Minibinder design against Ligilactobacillus ZapA

Target, the cell division protein ZapA: MDEQVRRFKVEIDGQTYTVIGKHSPEHMKAVVDTVEEQLNQIKEMMPSLSREKAAILIALNAVSDQLDKQAQLNELTAGSAKEQE

Starting binder, 66 residues: MKVEIEEAESPEEAADQLFQHLILYRAASSDPGGEADPKEIKELQEKLKEMIDQLIELLEKEEEKQ

Here is the predicted structure of the unmutated complex.
């Protein structure tokens, strides 16, 4: 059937969302906590920023983090080849 | 592969959808369990970018009315 598809109720910025995914509850909690922390940081630094613009910033940061991780992985693969000499 | 983009009527609706999809994207891209399928992550990323573009367009339309 499926690969542990689960329904999670998560709360971000006082709003509740239902998210459907195959990840563990612990992983989903860590993800939500990370997004909440980013939102809190934005509110501290830019308290007048709208919720909509904050969502854009967090989403852009998520894409940037993925691109950085991919570059890091590429570098580690090349670095591993060097260390095997 | 068909990607259906929900048409939000307001920036608030688009932001809610963006937060929802953002959680899915973060879960897939940062999964320490090693189940990250590069193809799936790329598809989620493209969907996220489309949703960001839509929200920006809605915000620009709101600013034009004002």
């Amino acid at each position: 059937m499926d690969e542990q598809v689960r329904r999670f109720k998560v709360e971000i910025d006082g709003q509740t969302y239902t998210v459907i995914g195959k990840h563990s509850p612990e992983h989903m909690k860590a993800v939500v906590d990370t997004v909440e922390e980013q939102l809190n940081q934005i509110k501290e630094m830019m308290p007048s920023l709208s919720r909509e613009k904050a969502a854009i910033l967090i989403a852009l940061n998520a894409v940037s983090d993925q691109l950085d991780k991919q570059a890091q992985l590429n570098e580690l693969t090349a670095g591993s080849a060097k260390e095997q000499e | 592969m068909k990607v259906e983009i929900e048409e939000a009527e307001s920036p608030e609706e688009a932001a809610d959808q963006l937060f929802q999809h953002l959680i899915l994207y973060r879960a897939a891209s940062s999964d320490p369990g090693g189940e990250a399928d590069p193809k799936e992550i790329k598809e989620l990323q493209e969907k996220l970018k489309e949703m960001i573009d839509q929200l920006i367009e809605l915000l620009e339309k709101e600013e034009e009315k004002q």

The site is a largely nonpolar surface formed by target strands (Ile12, Tyr17, Val19) and helices (Val31, Val35, Ala55, Ile56, Ala59, Val63). Its polar rim includes target His23, His27, Arg51, Glu52 and Gln66. The binder covers it with two helices joined by a loop. Below, target residues are labelled as such, and all others are the binder's. All structures and binding effects are computed predictions, with no experimental measurement behind them.

1. F19D, L24Y, R26W and I52M greatly reduce predicted binding relative to the starting design, which remains the reference. The candidate cannot be placed reliably on the target. In the reference, Phe19 on helix 1 lies against target Ile12, Tyr17, Arg51 and Ala55, and Arg26 forms a salt bridge with target Asp65. Burying an aspartate in place of the ring is probably costly, though no change is isolated.

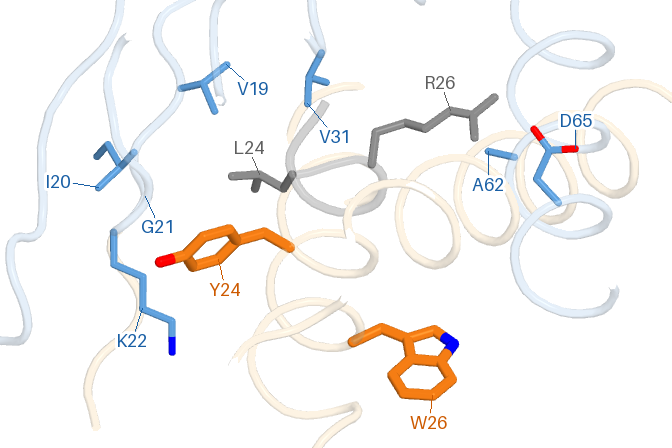
R26W and L24Y overlaid on the reference pose near target Val19, Val31 and Asp65, with old side chains gray, new ones orange and target residues blue. The close-ups each come from a single predicted structure, whose polar contacts are dashed; the text goes by what most predictions agree on, which may be fewer bonds.

2. With F19L, H21M, S30T and L55A, predicted binding is essentially unchanged, and the reference stays. Leu19 keeps target Tyr17 and Ala55 but loses target Ile12 and Arg51, while Ala55 retains only target Ile56. Thr30 gains a hydrogen bond to target His27, so new contacts may offset the lost packing.

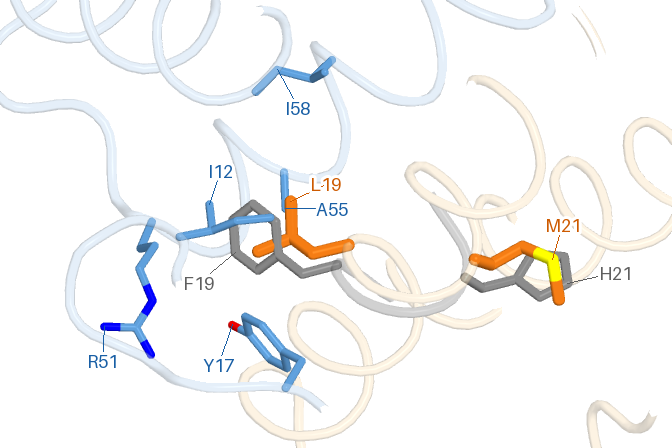
F19L and H21M with target Ile12, Tyr17, Arg51 and Ala55.

3. The candidate with A15T, L24E, Y25F and A36Y is expected to be a stronger binder and becomes the reference. In the loop, Tyr36 hydrogen-bonds to target Gln66 and Gln70, where alanine made no lasting contact. Thr15 adds packing against target Arg51, Glu24 still meets target Val19, and Phe25 keeps target Ala62 and Gln66. Reaching the polar rim plausibly explains the gain.

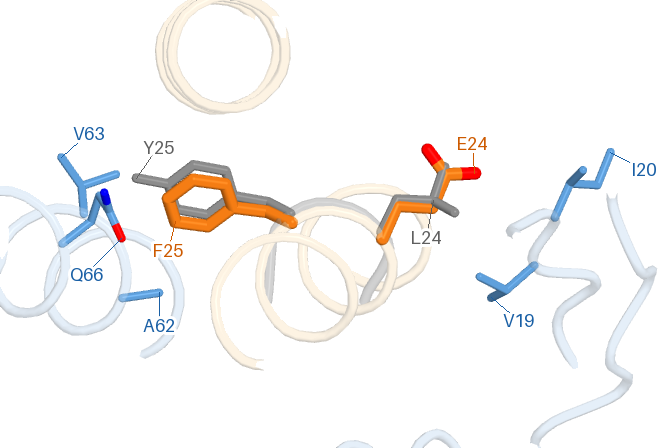
Y25F and L24E with target Val19, Ala62, Val63 and Gln66.

4. L18Q, I23V, D31S and L55M sharply reduce predicted binding and are dropped. No dependable complex emerges. In the reference, Leu18 rests on target Ala55, Ile56 and Ala59, and Ile23 nestles among target Ile12, Val19, Val31, Val32 and Val35. A polar amide and a shorter branch probably suit these hydrophobic patches poorly.

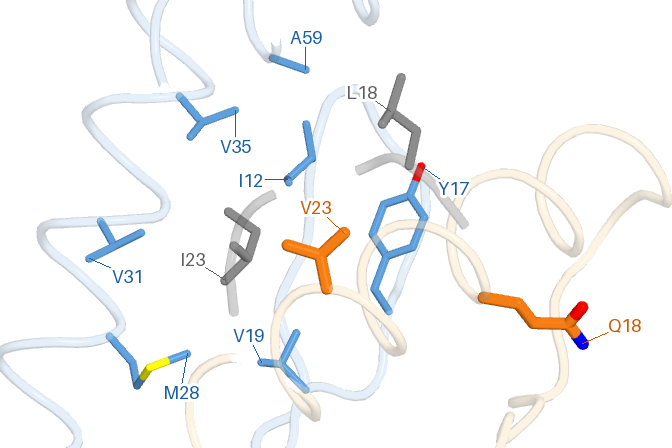
I23V and L18Q overlaid on the reference pose near target Ile12, Val19, Val35 and Ala59.

5. F19M, I23V, F25M and A28V give what is expected to be a weaker binder, so the reference holds. Val23 reaches only target Val19, Met19 loses target Val35, and Met25 loses target Gln66. Hydrogen bonds from Asp16 to target Tyr17 and from Tyr36 to target Gln66 also disappear. An underfilled pocket at position 23 is a likely contributor.

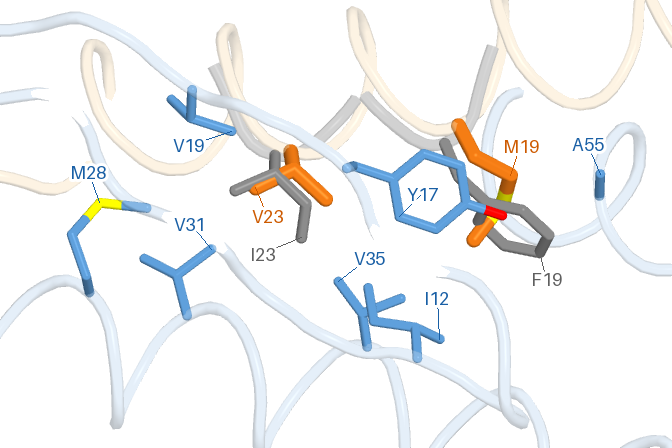
F19M and I23V with target Ile12, Tyr17, Val19 and Val35.

6. After T15W, L18A, L22R and F25W, predicted binding is greatly reduced, and none is kept. The bound arrangement is uncertain. Leu22 in the reference touches target Val35 and Ile58, so arginine would put charge on a nonpolar surface. Ala18 would remove packing, and the tryptophans may crowd their neighbours.

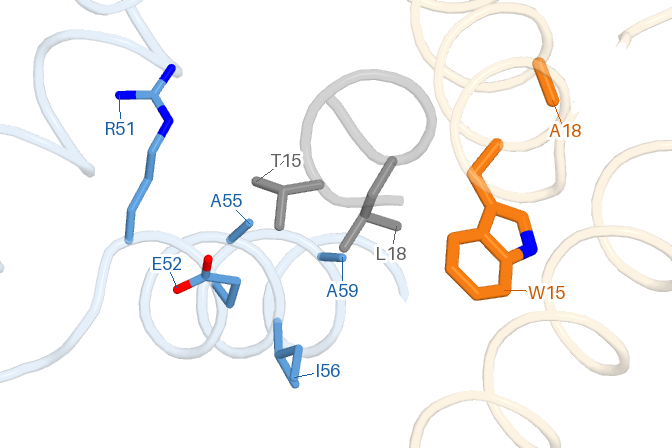
T15W and L18A overlaid on the reference pose near target Arg51, Glu52, Ala55 and Ile56.

7. A candidate carrying A27M, S30L, I56Y and L59H is expected to be a much weaker binder and is set aside. Its contacts cannot be assigned reliably. Ala27 in the reference sits against target His23 and Met28, with a backbone hydrogen bond to target His27. That close approach may leave no room for methionine.

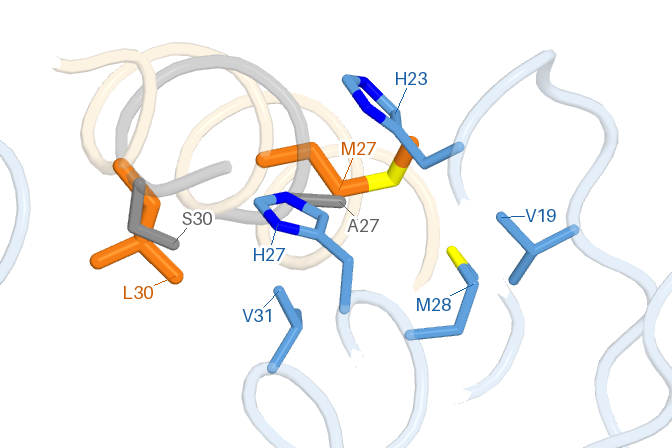
A27M and S30L with target His23, His27, Met28 and Val31.

8. A27N, S29Q, I56L and L59Y reduce predicted binding steeply, leaving the reference in place. There is no trustworthy docked model. Ser29 and Ile56 only graze the target in the reference, and Leu59 leans on target Glu52. Enlarging Ala27 is again a suspect, but so is an aromatic ring at position 59, since candidates 7 and 8 both do both.

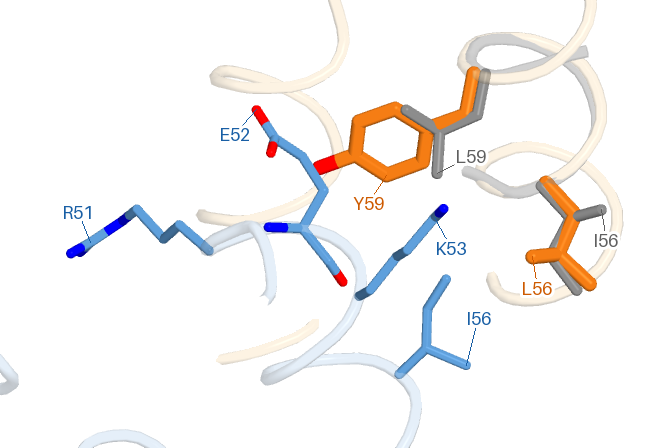
L59Y and I56L overlaid on the reference pose near target Glu52, Lys53 and Ile56.

9. With L18P, I23F, S30D and Q45L, predicted binding is much reduced, and the changes are discarded. The binder finds no well-defined position. Proline at 18 would be expected to distort helix 1 as well as remove leucine's packing, while phenylalanine may overfill the pocket that holds Ile23.

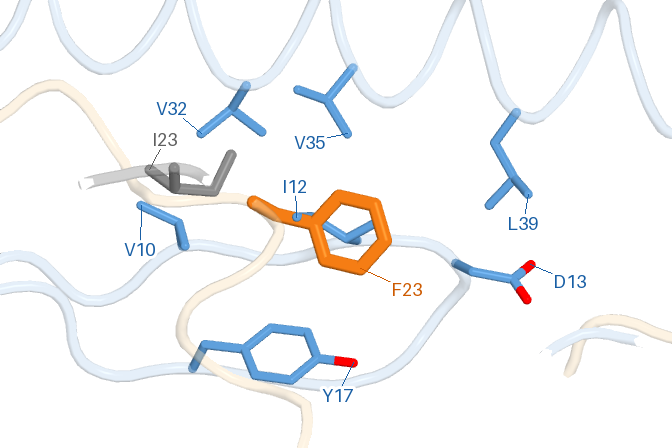
I23F overlaid on the reference pose near target Ile12, Val32, Val35 and Leu39.

10. D16N, L22R, Y36M and I41V are expected to make a far weaker binder and are not adopted. Without a reliable complex, the old contacts are the only guide. Arg22 again brings charge toward target Val35 and Ile58, and methionine lacks the hydroxyl available to Tyr36 for bonding with target Gln66 and Gln70. Either could contribute.

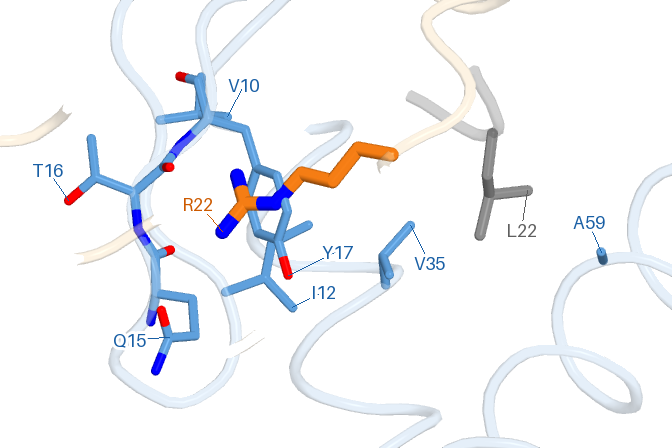
L22R overlaid on the reference pose near target Ile12, Tyr17, Val35 and Ala59.

11. For L18Q, Y36P, L55I and I56F, predicted binding is strongly reduced, so the reference stands. The candidate's placement is unresolved. As in candidate 4, glutamine replaces a leucine that faces nonpolar target residues, which is probably unfavorable. Pro36 also removes the tyrosine's hydrogen bonds and may reshape the loop.

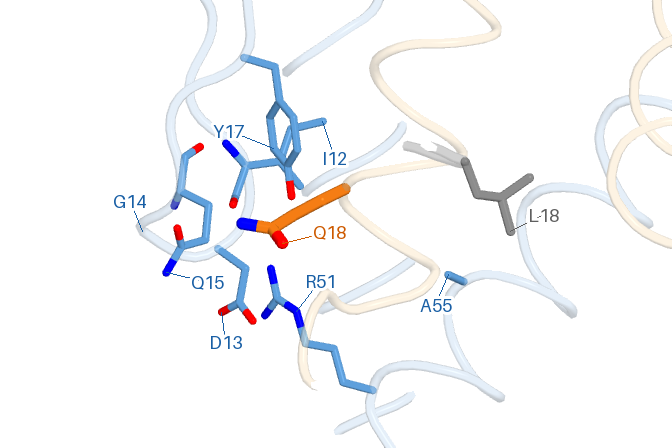
L18Q overlaid on the reference pose near target Ile12, Tyr17, Arg51 and Ala55.

12. F19M, L22M, E24D and Y36F greatly reduce predicted binding and are left behind. Met22 adds packing against target Ala59 and Ala62, but Met19 loses target Ile12 and Val35, and Ile23 slips away from target Val31, Val32 and Val35. Asp24 only brushes the target strand. Phe36 makes no lasting contact, suggesting that the tyrosine hydroxyl helps hold the loop against the target.

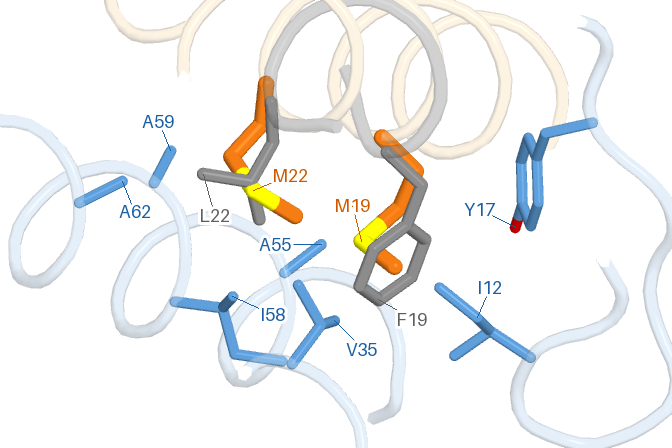
F19M and L22M with target Tyr17, Val35, Ala55 and Ile58.

13. With P11A, S30T, Q45R and E50L, predicted binding is improved, and this candidate becomes the reference. On helix 2, Gln45 touched only target Val63, whereas the longer Arg45 also lies along target Leu67 and hydrogen-bonds to target Gln66. Phe25 regains target Val63, although Leu22 loses target Val35. Ala11, Thr30 and Leu50 make little or no contact, so Arg45 is the likeliest contributor, though it is not tested alone.

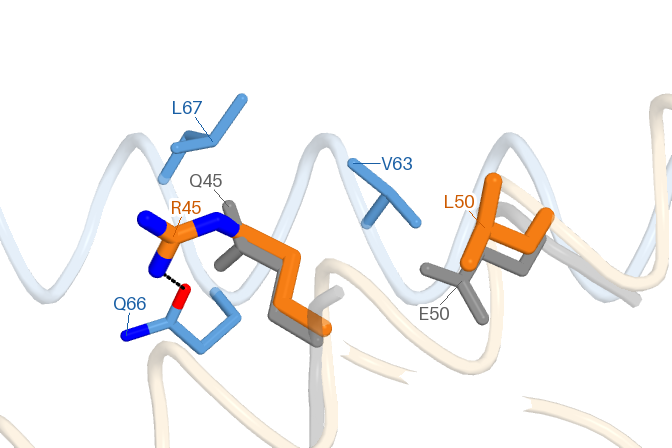
Q45R and E50L with target Val63, Gln66 and Leu67.

14. The candidate with F25Q, A27Q, Y36M and R45K is expected to be a much weaker binder and is not kept. No convincing bound model results. In the reference, Phe25, Tyr36 and Arg45 all converge on target Gln66, so replacing them together may dismantle that patch. Gln27 also adds bulk where alanine fits closely.

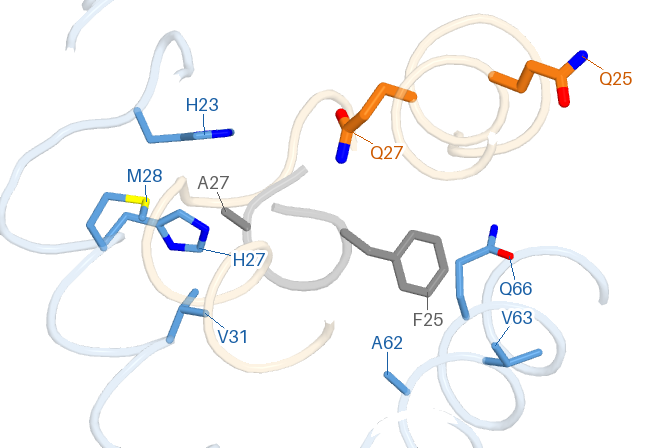
F25Q and A27Q overlaid on the reference pose near target His23, His27, Val63 and Gln66.

15. R26T, S29V, D31A and L59I leave predicted binding about the same and are not carried forward. Thr26 touches target Val31 but gives up arginine's salt bridge to target Asp65 and hydrogen bond to target Asn61. Ala31 loses the hydrogen bond to target His23. These polar links may be worth little near solvent, or new contacts may compensate: Ile59 reaches target Lys53, Leu22 regains target Val35, and Thr30 bonds to target His27.

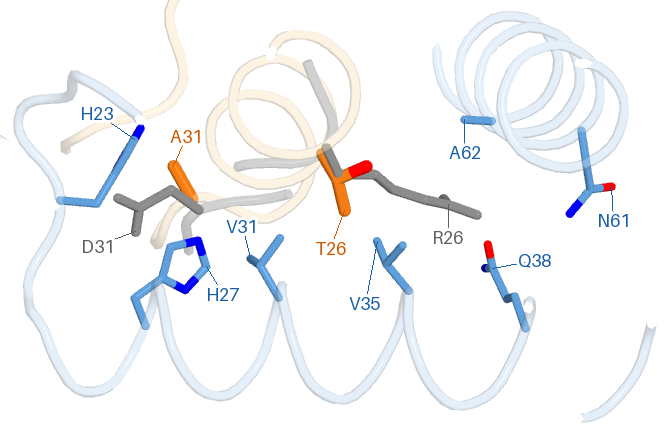
R26T and D31A with target His23, His27, Val31 and Asn61.

16. E9K, E12S, L55V and K65A improve predicted binding, giving a new reference. Glu12 only skimmed target Arg51 and Glu52, whereas Ser12 forms hydrogen bonds with target Arg51, including through the backbone. Removing a negative charge near target Glu52 may also help. Val55 keeps leucine's partners, target Glu52 and Ile56, and Lys9 and Ala65 make no lasting contact. The contacts point to Ser12, but its effect is not separated from the rest.

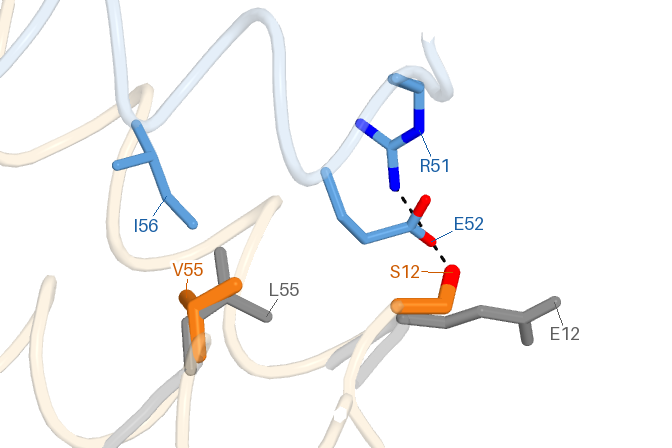
L55V and E12S with target Arg51, Glu52 and Ile56.

The best design is candidate 16, which also inherits the changes of candidates 3 and 13. Its interface is modelled with confidence, and it is expected to be a far stronger binder than the starting design.

Final binder: MKVEIEEAKSASEATDQLFQHLIEFRAASTDPGGEYDPKEIKELREKLKLMIDQVIELLEKEEEAQ

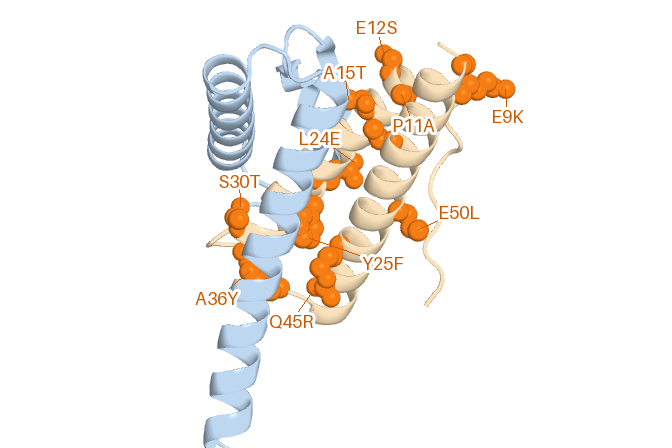
The whole final complex, with the target pale blue, the binder pale orange and side chains that differ from the start as orange spheres.

For this target, the predictions favor a hydrophobic face on helix 1, with Leu18, Phe19 and Leu22 covering target Ile12, Tyr17 and the helix from target Ala55 to Ala59, and Ile23 filling the valine-rich pocket. Leucine appears tolerable at 19, while position 27 seems best kept small. On helix 2, Leu48 and Ile52 extend the nonpolar face.

Around this core, the predictions favor side chains that engage the polar rim: Ser12, Thr15 and Asp16 near target Arg51, Phe25 and Arg45 beside target Val63 and Gln66, and Tyr36 in the loop, which in the final model rests against target Lys69. Positions 26, 31 and 55 can accept smaller residues.

Because changes always come in groups, what to avoid is inferred. The predictions disfavor charge at 19 or 22, a polar, small or helix-breaking residue at 18, a smaller or larger side chain at 23, added bulk at 27, and giving up Phe25 or Tyr36.